The binder covered a largely helical surface of a polcalcin Syr v 3-like protein from flowering plants (Mesangiospermae). Leucine, phenylalanine and methionine side chains made much of this surface hydrophobic, with charged residues alongside them.

Target sequence: MADDGRNRAECERIFNRFDSNGDGQISLSELESALSALGSSSPEEVRRRMSEIDKDGDGYISLEELCDFQRANPDLMKEVCKRL

Starting minibinder, 93 residues: SPIAKDVELVWASTLQLMFRFVANPKAGEKAFEKLAKNIKSPEMRRALMKALEEFRRARKKAKSEKEMKKAITELFKKILDVIEEFEKKAKSQ

Backbone model:
């Protein structure tokens, strides 16, 4: 559908902006490690929820995982896209 | 420039913070506070902490998942506005 195509293009624009070194990945692991070290209230729960998105568990986000997040949180991602 | 480095730090952190806030708003608050402590510009740090305080009040008032998602969206709208404001200051120097 046309909306799905525009959402994909939007997702790709956001992904490229945050993949600043161009390696095709967005790192999540540094944030999770820092939060666990600070005694975050639910680091295991956040890790578990993120593992549903990050299939290989390496702490990186693929384009497909970002697109899944965008579909679940469209208003939030629209604000990012407005400022690209 | 020190302002430009602060802007880059916040911008690079934005998406990871979004994931964190959506998964667990309190964990997101803690991550954001850690980020703000690493901001060297006092004016930018104060602006980010103000946005966080506004979120805390909205979170306390939120009675539904819809209201919580709205509060998260408003927080990131303000964070992105702060990024734009200070990006302009870095370029004008």
């Amino acid at each position: 559908m046309a909306d799905d195509g525009r959402n994909r293009a939007e997702c790709e624009r956001i992904f490229n902006r945050f993949d600043s070194n161009g390696d095709g990945q967005i790192s999540l692991s540094e944030l999770e490690s820092a939060l666990s070290a600070l005694g975050s209230s639910s680091p295991e729960e956040v890790r578990r929820r993120m593992s549903e998105i990050d299939k290989d568990g390496d702490g990186y986000i693929s384009l497909e995982e970002l697109c899944d997040f965008q579909r679940a949180n469209p208003d939030l991602m629209k604000e990012v896209c407005k400022r690209l | 420039s020190p302002i430009a480095k602060d802007v880059e730090l916040v911008w690079a952190s934005t998406l990871q913070l979004m994931f964190r806030f959506v998964a667990n708003p309190k964990a997101g608050e803690k991550a954001f506070e850690k980020l703000a402590k690493n901001i060297k510009s006092p004016e930018m740090r104060r602006a980010l902490m103000k946005a966080l305080e506004e979120f805390r009040r909205a979170r306390k008032k939120a009675k539904s998942e819809k209201e919580m998602k709205k509060a998260i969206t408003e927080l990131f709208k303000k964070i992105l506005d702060v990024i734009e404001e200070f990006e302009k200051k870095a370029k004008s120097q």

All structures and outcomes here were predicted by computation, and none was tested experimentally. Each design carried substitutions in the binder and was compared with the template, the best design up to that point.

## Design 1: N24S and V82T

Neither N24, in a binder loop, nor V82, in helix 4, had a lasting contact with the target. The bottom line was that predicted binding was unaffected. S24 and T82 also stayed clear of the target, which probably explained the tolerance. The starting design remained the template.

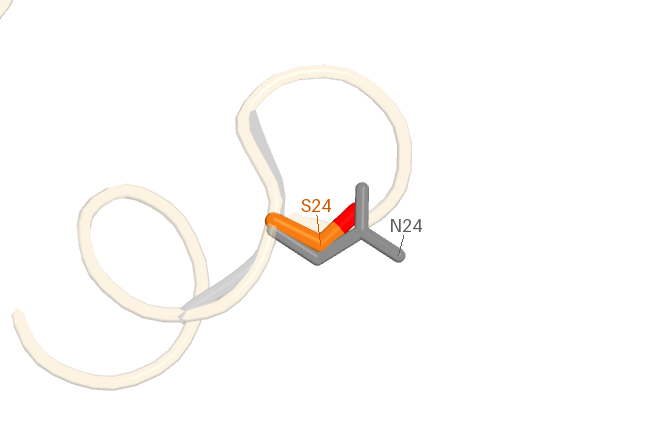
N24S with the old binder laid onto the new pose, the old side chain gray and the new one orange; target residues, blue in close-ups, were too distant to draw. Only one of the repeated predictions is pictured each time, with dashes for its possible hydrogen bonds; the text goes by what most predictions agree on, which may be fewer bonds.

## Design 2: L15P and F19I

In binder helix 1, L15 lay against target F18, L66 and M77, and F19 against target L28, M50, I61, L66 and F69. When both substitutions went in, predicted affinity fell. The binder could not be placed reliably. Proline may have disturbed the helix, although its effect was not separated from that of F19I.

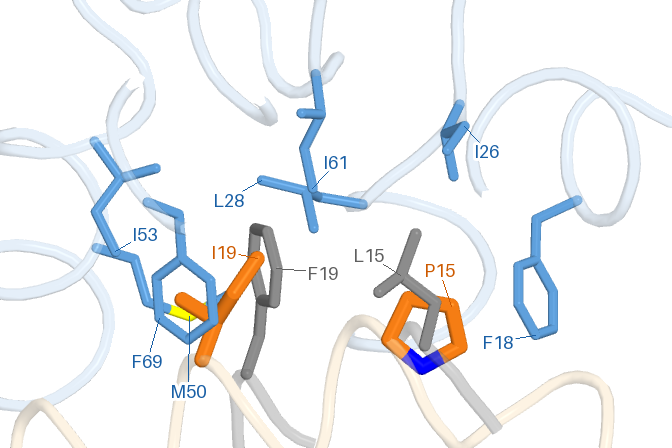
L15P and F19I with target F18, L28, M50, I61 and F69.

## Design 3: Q16W and A27W

Binder Q16 in helix 1 touched target L31, while A27 in helix 2 had no regular partner. The variant was predicted to keep the template's affinity. W16 reached target L28, L31, L35 and M50, and W27 met target E45 and R49. However, the pose shifted and binder L15 lost target M77, possibly offsetting the added packing. Neither substitution was kept.

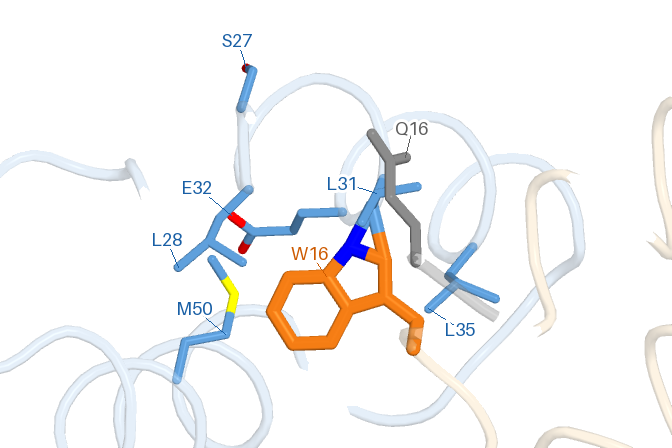
Q16W with target L28, L31, L35 and M50.

## Design 4: Q16G and N24E

These substitutions removed the Q16 side chain from beside target L31 and put a charge at N24, which had no steady partner. They were expected to leave the strength of the complex unchanged. G16 only grazed target L31, and in a shifted pose binder N38 met target L38. The glutamine seemed dispensable, and the template stayed as it was.

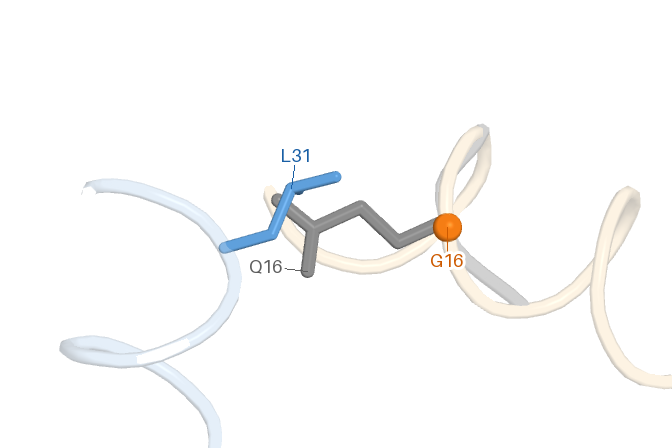
Q16G near target L31, with the old binder laid onto the new pose.

## Design 5: R20L and E84D

Binder R20 in helix 1 rested on target L35 and V46, and E84 in helix 4 just reached target R83. The computed verdict was improved binding. L20 made only light contact with target I53, while D84 formed a salt bridge with target R83. Either that charge pair or the removal of arginine from hydrophobic surroundings could have helped. Both substitutions were carried forward in the new template.

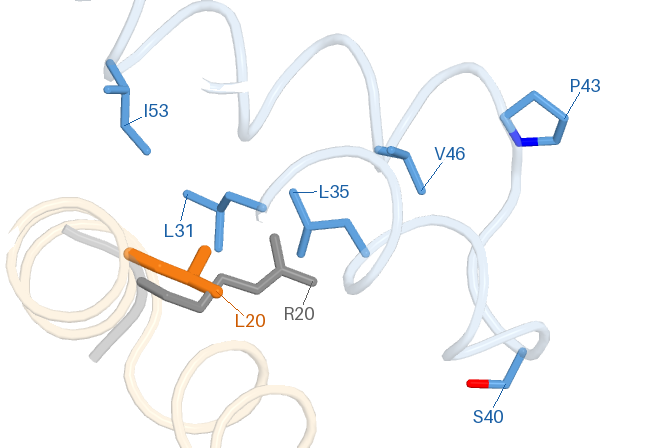
R20L with target L31, L35, V46 and I53.

## Design 6: A12R and L15F

In helix 1, binder A12 brushed target F18, and L15 sat among target F18, L66 and M77. Predicted affinity was classed as compromised. No dependable pose emerged. Both replacements were larger, so crowding near target F18 was a plausible cause.

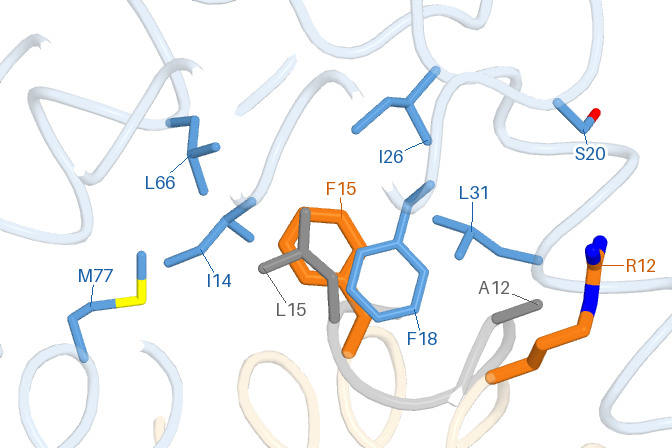
A12R and L15F with target I14, F18, L66 and M77.

## Design 7: F19V and K69H

In this template, binder F19 contacted target I53, I61, L66 and F69, and K69 in helix 4 hydrogen-bonded to the backbone of target A72. The bottom line was poorer predicted binding. V19 touched target M50 and F69, and H69 merely skimmed target N73. Reduced hydrophobic filling, the missing hydrogen bond or both may have been responsible.

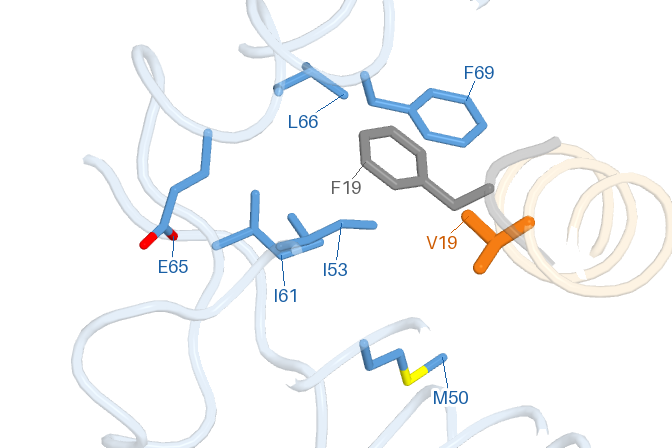
F19V with target M50, I53, I61, L66 and F69.

## Design 8: L20I and K69V

Binder L20 lightly touched target I53, and K69 bonded to the backbone of target A72. With these substitutions in the binder, modelled affinity fell. I20 grazed target L31, and V69 had no persistent contact. Since position 20 traded one marginal contact for another, the lost lysine hydrogen bond seemed the likelier cause.

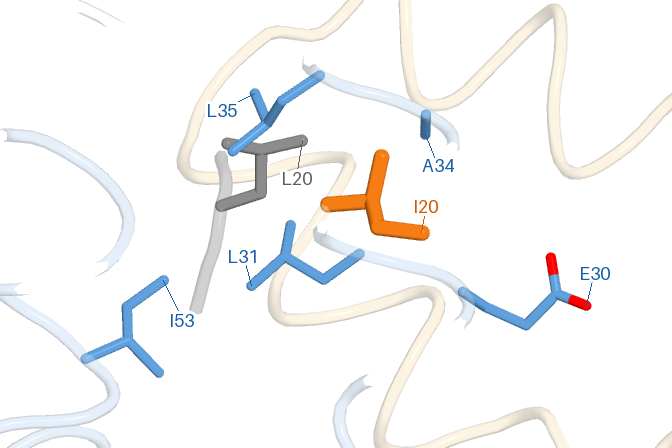
L20I with target L31, A34, L35 and I53.

## Design 9: L15Y and A31D

Binder L15 occupied the patch formed by target F18, L66 and M77, whereas A31 in helix 2 had no settled contact. The variant was predicted to lose affinity, and its placement was uncertain. Tyrosine may have been too bulky or polar for the patch, though the new aspartate could also have contributed.

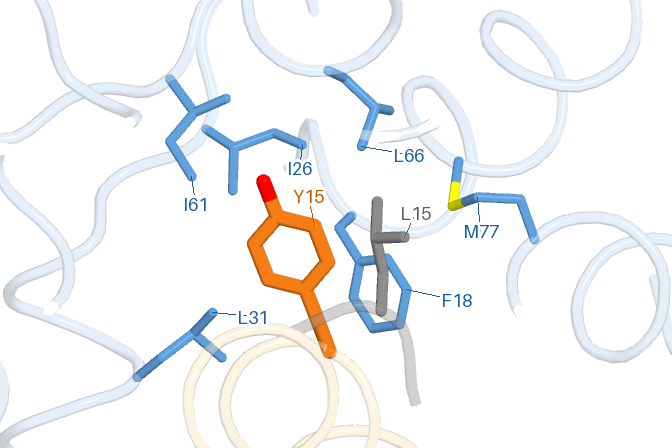
L15Y with target F18, I26, L66 and M77.

## Design 10: N24W and L80E

In the template's pose, binder N24 leaned on target R49, and L80 in helix 4 lay along target E79 and R83. The pair was expected to weaken the complex greatly. No trustworthy contacts could be assigned. Replacing leucine with a negative charge beside target E79 was a possible cause, as was the bulk of tryptophan in the loop.

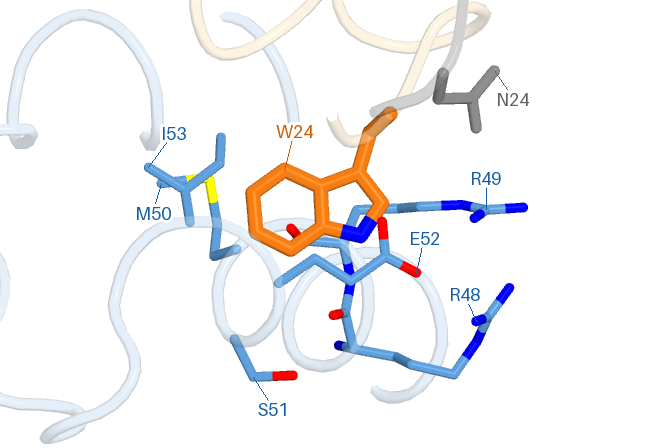
N24W laid onto the template's pose, with target R48, R49, E52 and I53.

## Design 11: T14A and L80Y

Binder T14 in helix 1 touched target F18, and L80 touched target E79 and R83. The verdict was that predicted binding worsened sharply. Without a reliable pose, the cause stayed open: alanine may have given up useful packing, or tyrosine may not have fitted the leucine's space.

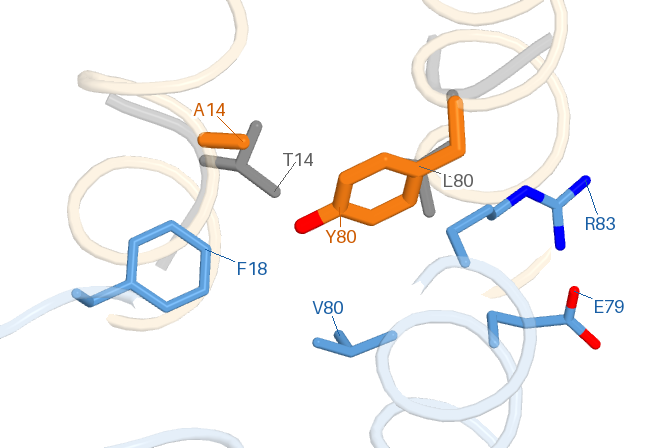
T14A and L80Y with target F18, E79, V80 and R83.

## Design 12: Q16G and F19I

Binder Q16 hydrogen-bonded to the backbone of target S27 and touched target L31, while F19 met target I53, I61, L66 and F69. Predicted affinity was classed as unaltered. G16 made only faint contacts, I19 retained target I53 and F69, and binder M18 gained target M77. An aromatic ring at position 19 thus appeared unnecessary, which pointed toward proline as the problem in design 2. Design 5 remained the template.

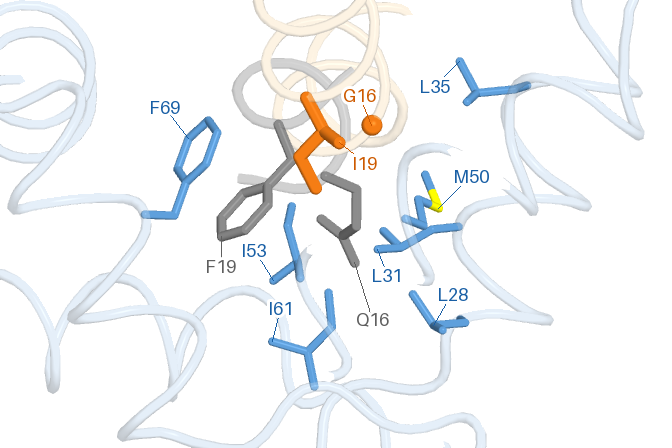
Q16G and F19I with target L31, L35, M50, I53 and F69.

## Design 13: L15H and K69A

Binder L15 was nestled against target F18, L66 and M77, and K69 bonded to the backbone of target A72. The bottom line was much poorer predicted binding. The pose was unresolved, but the pair put a polar ring at a hydrophobic position and removed a hydrogen bond donor, and those costs may have added up.

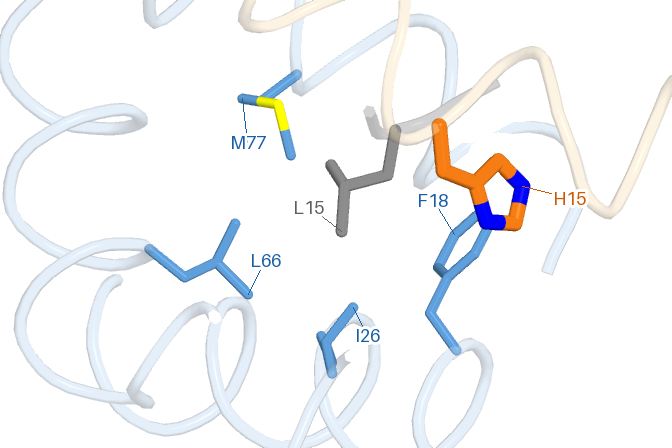
L15H laid onto the template's pose, with target F18, I26, L66 and M77.

## Design 14: Q16T and K34N

Binder Q16 engaged target S27 and L31, while K34 in helix 2 had no stable partner in this template. When both were replaced, predicted affinity held. T16 settled against target L31 and M50, and N34 brushed target L38. The hydrogen bond to target S27 again seemed expendable. Neither substitution was kept.

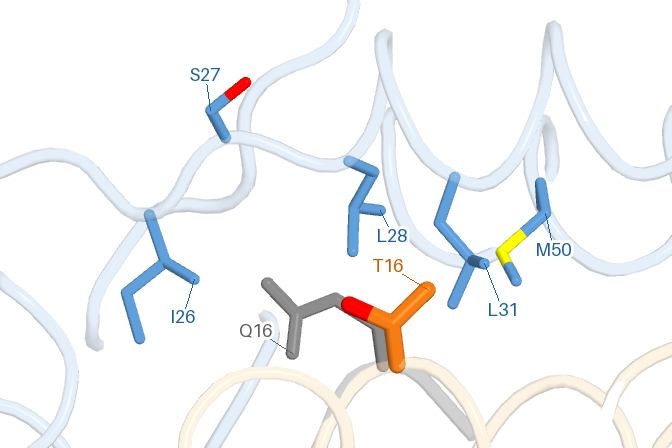
Q16T with target S27, L28, L31 and M50.

## Design 15: Q16T and N24D

Binder Q16, next to target S27 and L31, was this time changed together with N24, which rested on target R49. The variant was expected to retain the template's affinity. T16 contacted target L31 and L35. D24 formed a salt bridge with target R49 but also approached target E45, so attraction and repulsion may have cancelled. The template was unchanged.

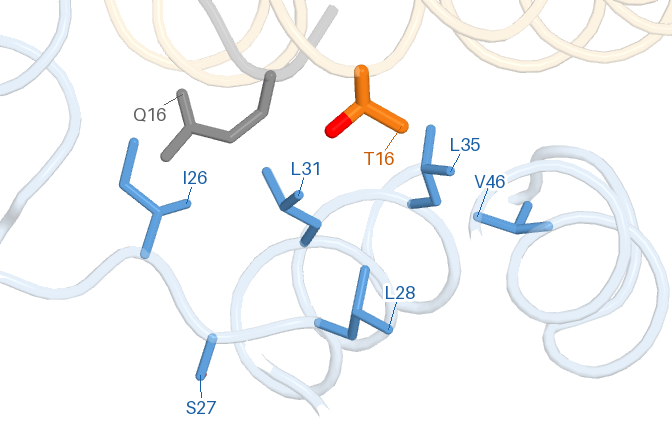
Q16T with target S27, L31, L35 and V46.

## Design 16: Q16L and K88E

Binder Q16 contacted target S27 and L31, and K88 in helix 4 had no consistent contact. The substitutions were expected to leave the complex about as strong as before. L16 reached target L31, L35 and M50, E88 stayed unengaged, and binder W11 lost its packing against target F18. As in design 3, a loss elsewhere may have balanced the gain at position 16. The pair was not adopted.

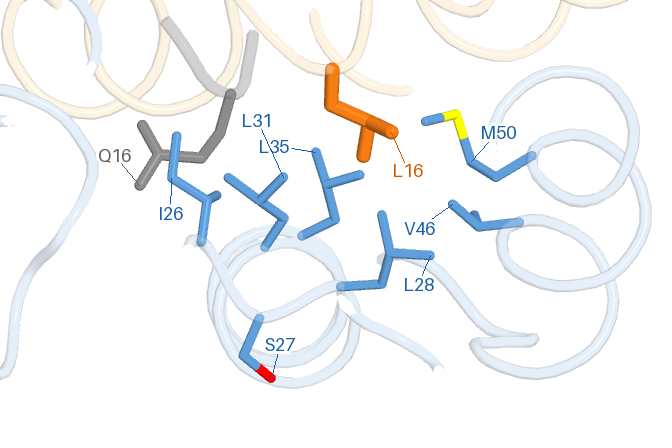
Q16L with target S27, L31, L35 and M50.

## Design 17: M18F and L80Q

Binder M18 in helix 1 fitted against target F69, L76 and V80, and L80 against target E79 and R83. The computed verdict was far worse binding. No pose was certain enough to interpret. A rigid ring may not have fitted where flexible methionine did, but the large losses with glutamate and tyrosine at position 80 also cast suspicion on L80Q.

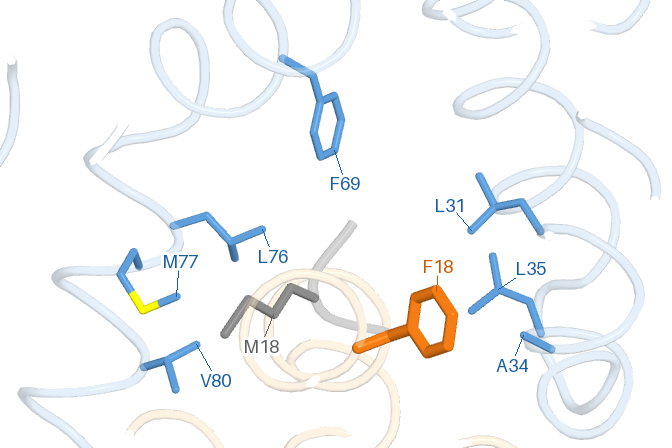
M18F with target F69, L76, M77 and V80.

## Design 18: F19M and A31I

Binder F19 lay against target I53, I61, L66 and F69, while A31 in helix 2 made no lasting contact. Predicted affinity was classed as greatly improved. M19 kept target I53, I61 and F69, and I31 reached target L31, V46 and R49. Binder L9 gained target A34 and A37, and binder S13 met target L31 as Q16 left it. Isoleucine probably extended the hydrophobic interface onto helix 2, and methionine may have let helix 1 settle, but neither was tested alone. This design became the template.

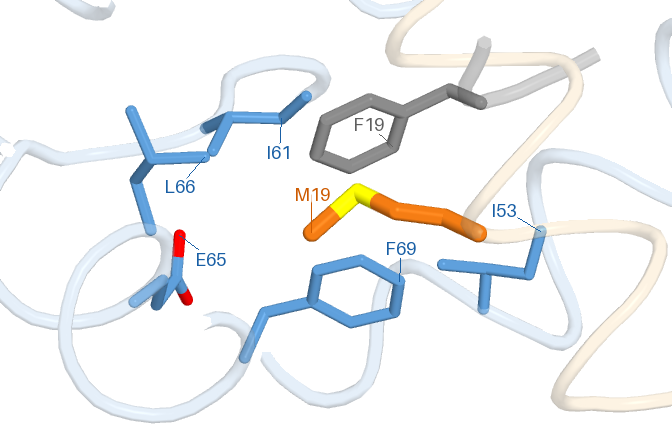
F19M with target I53, I61, L66 and F69.

## Design 19: S13I and D84E

Binder S13 in helix 1 touched target L31, and D84 formed a salt bridge with target R83. The bottom line was weaker predicted binding. I13 met target E30 instead, while E84 preserved the salt bridge. Binder L9 lost target A37, Q16 exchanged target E30 for L31, and L20 lost target M50, although I31 gained target L35. Disturbed packing along helix 1 seemed the likelier explanation, but the longer acid could not be excluded.

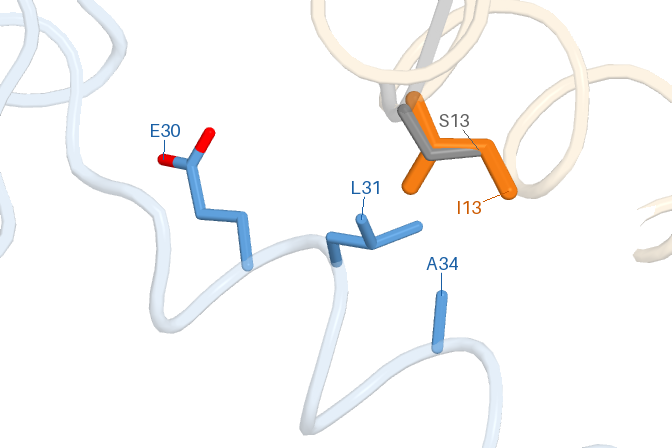
S13I with target E30, L31 and A34.

## The resulting binder

Design 18 was the best overall. It carried F19M, R20L, A31I and E84D and was predicted to bind far better than the starting design, with a confidently modelled interface.

Final sequence: SPIAKDVELVWASTLQLMMLFVANPKAGEKIFEKLAKNIKSPEMRRALMKALEEFRRARKKAKSEKEMKKAITELFKKILDVIDEFEKKAKSQ

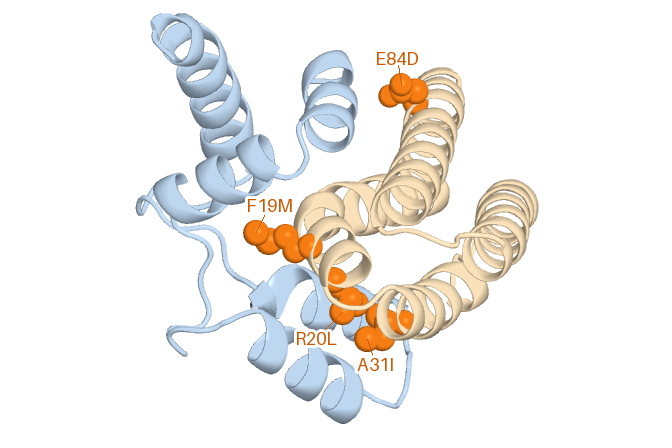
The whole final complex, with the target pale blue, the binder pale orange and the side chains that differ from the start as orange spheres.

## What the target wanted

The predictions favored a hydrophobic but not oversized face on binder helix 1: L15 against target I14, F18, L66 and M77, M18 against target F69, L76 and V80, and M19 and L20 around target I53. The large gain came when flexible methionine at position 19 was paired with isoleucine at position 31 in helix 2. On helix 4, they favored K69 bonding to the backbone of target A72, L80 lying against target E79, V80 and R83, and the acids D81 and D84 pairing with target R83.

Binder position 16 accepted side chains from glycine to tryptophan without predicted gain, and position 24 accepted serine or an acid. The predictions argued against proline or aromatic rings at 15, polar or aromatic replacements at 80, and losing the lysine at 69. Because substitutions always came in pairs, these cautions rested on recurring patterns rather than isolated effects.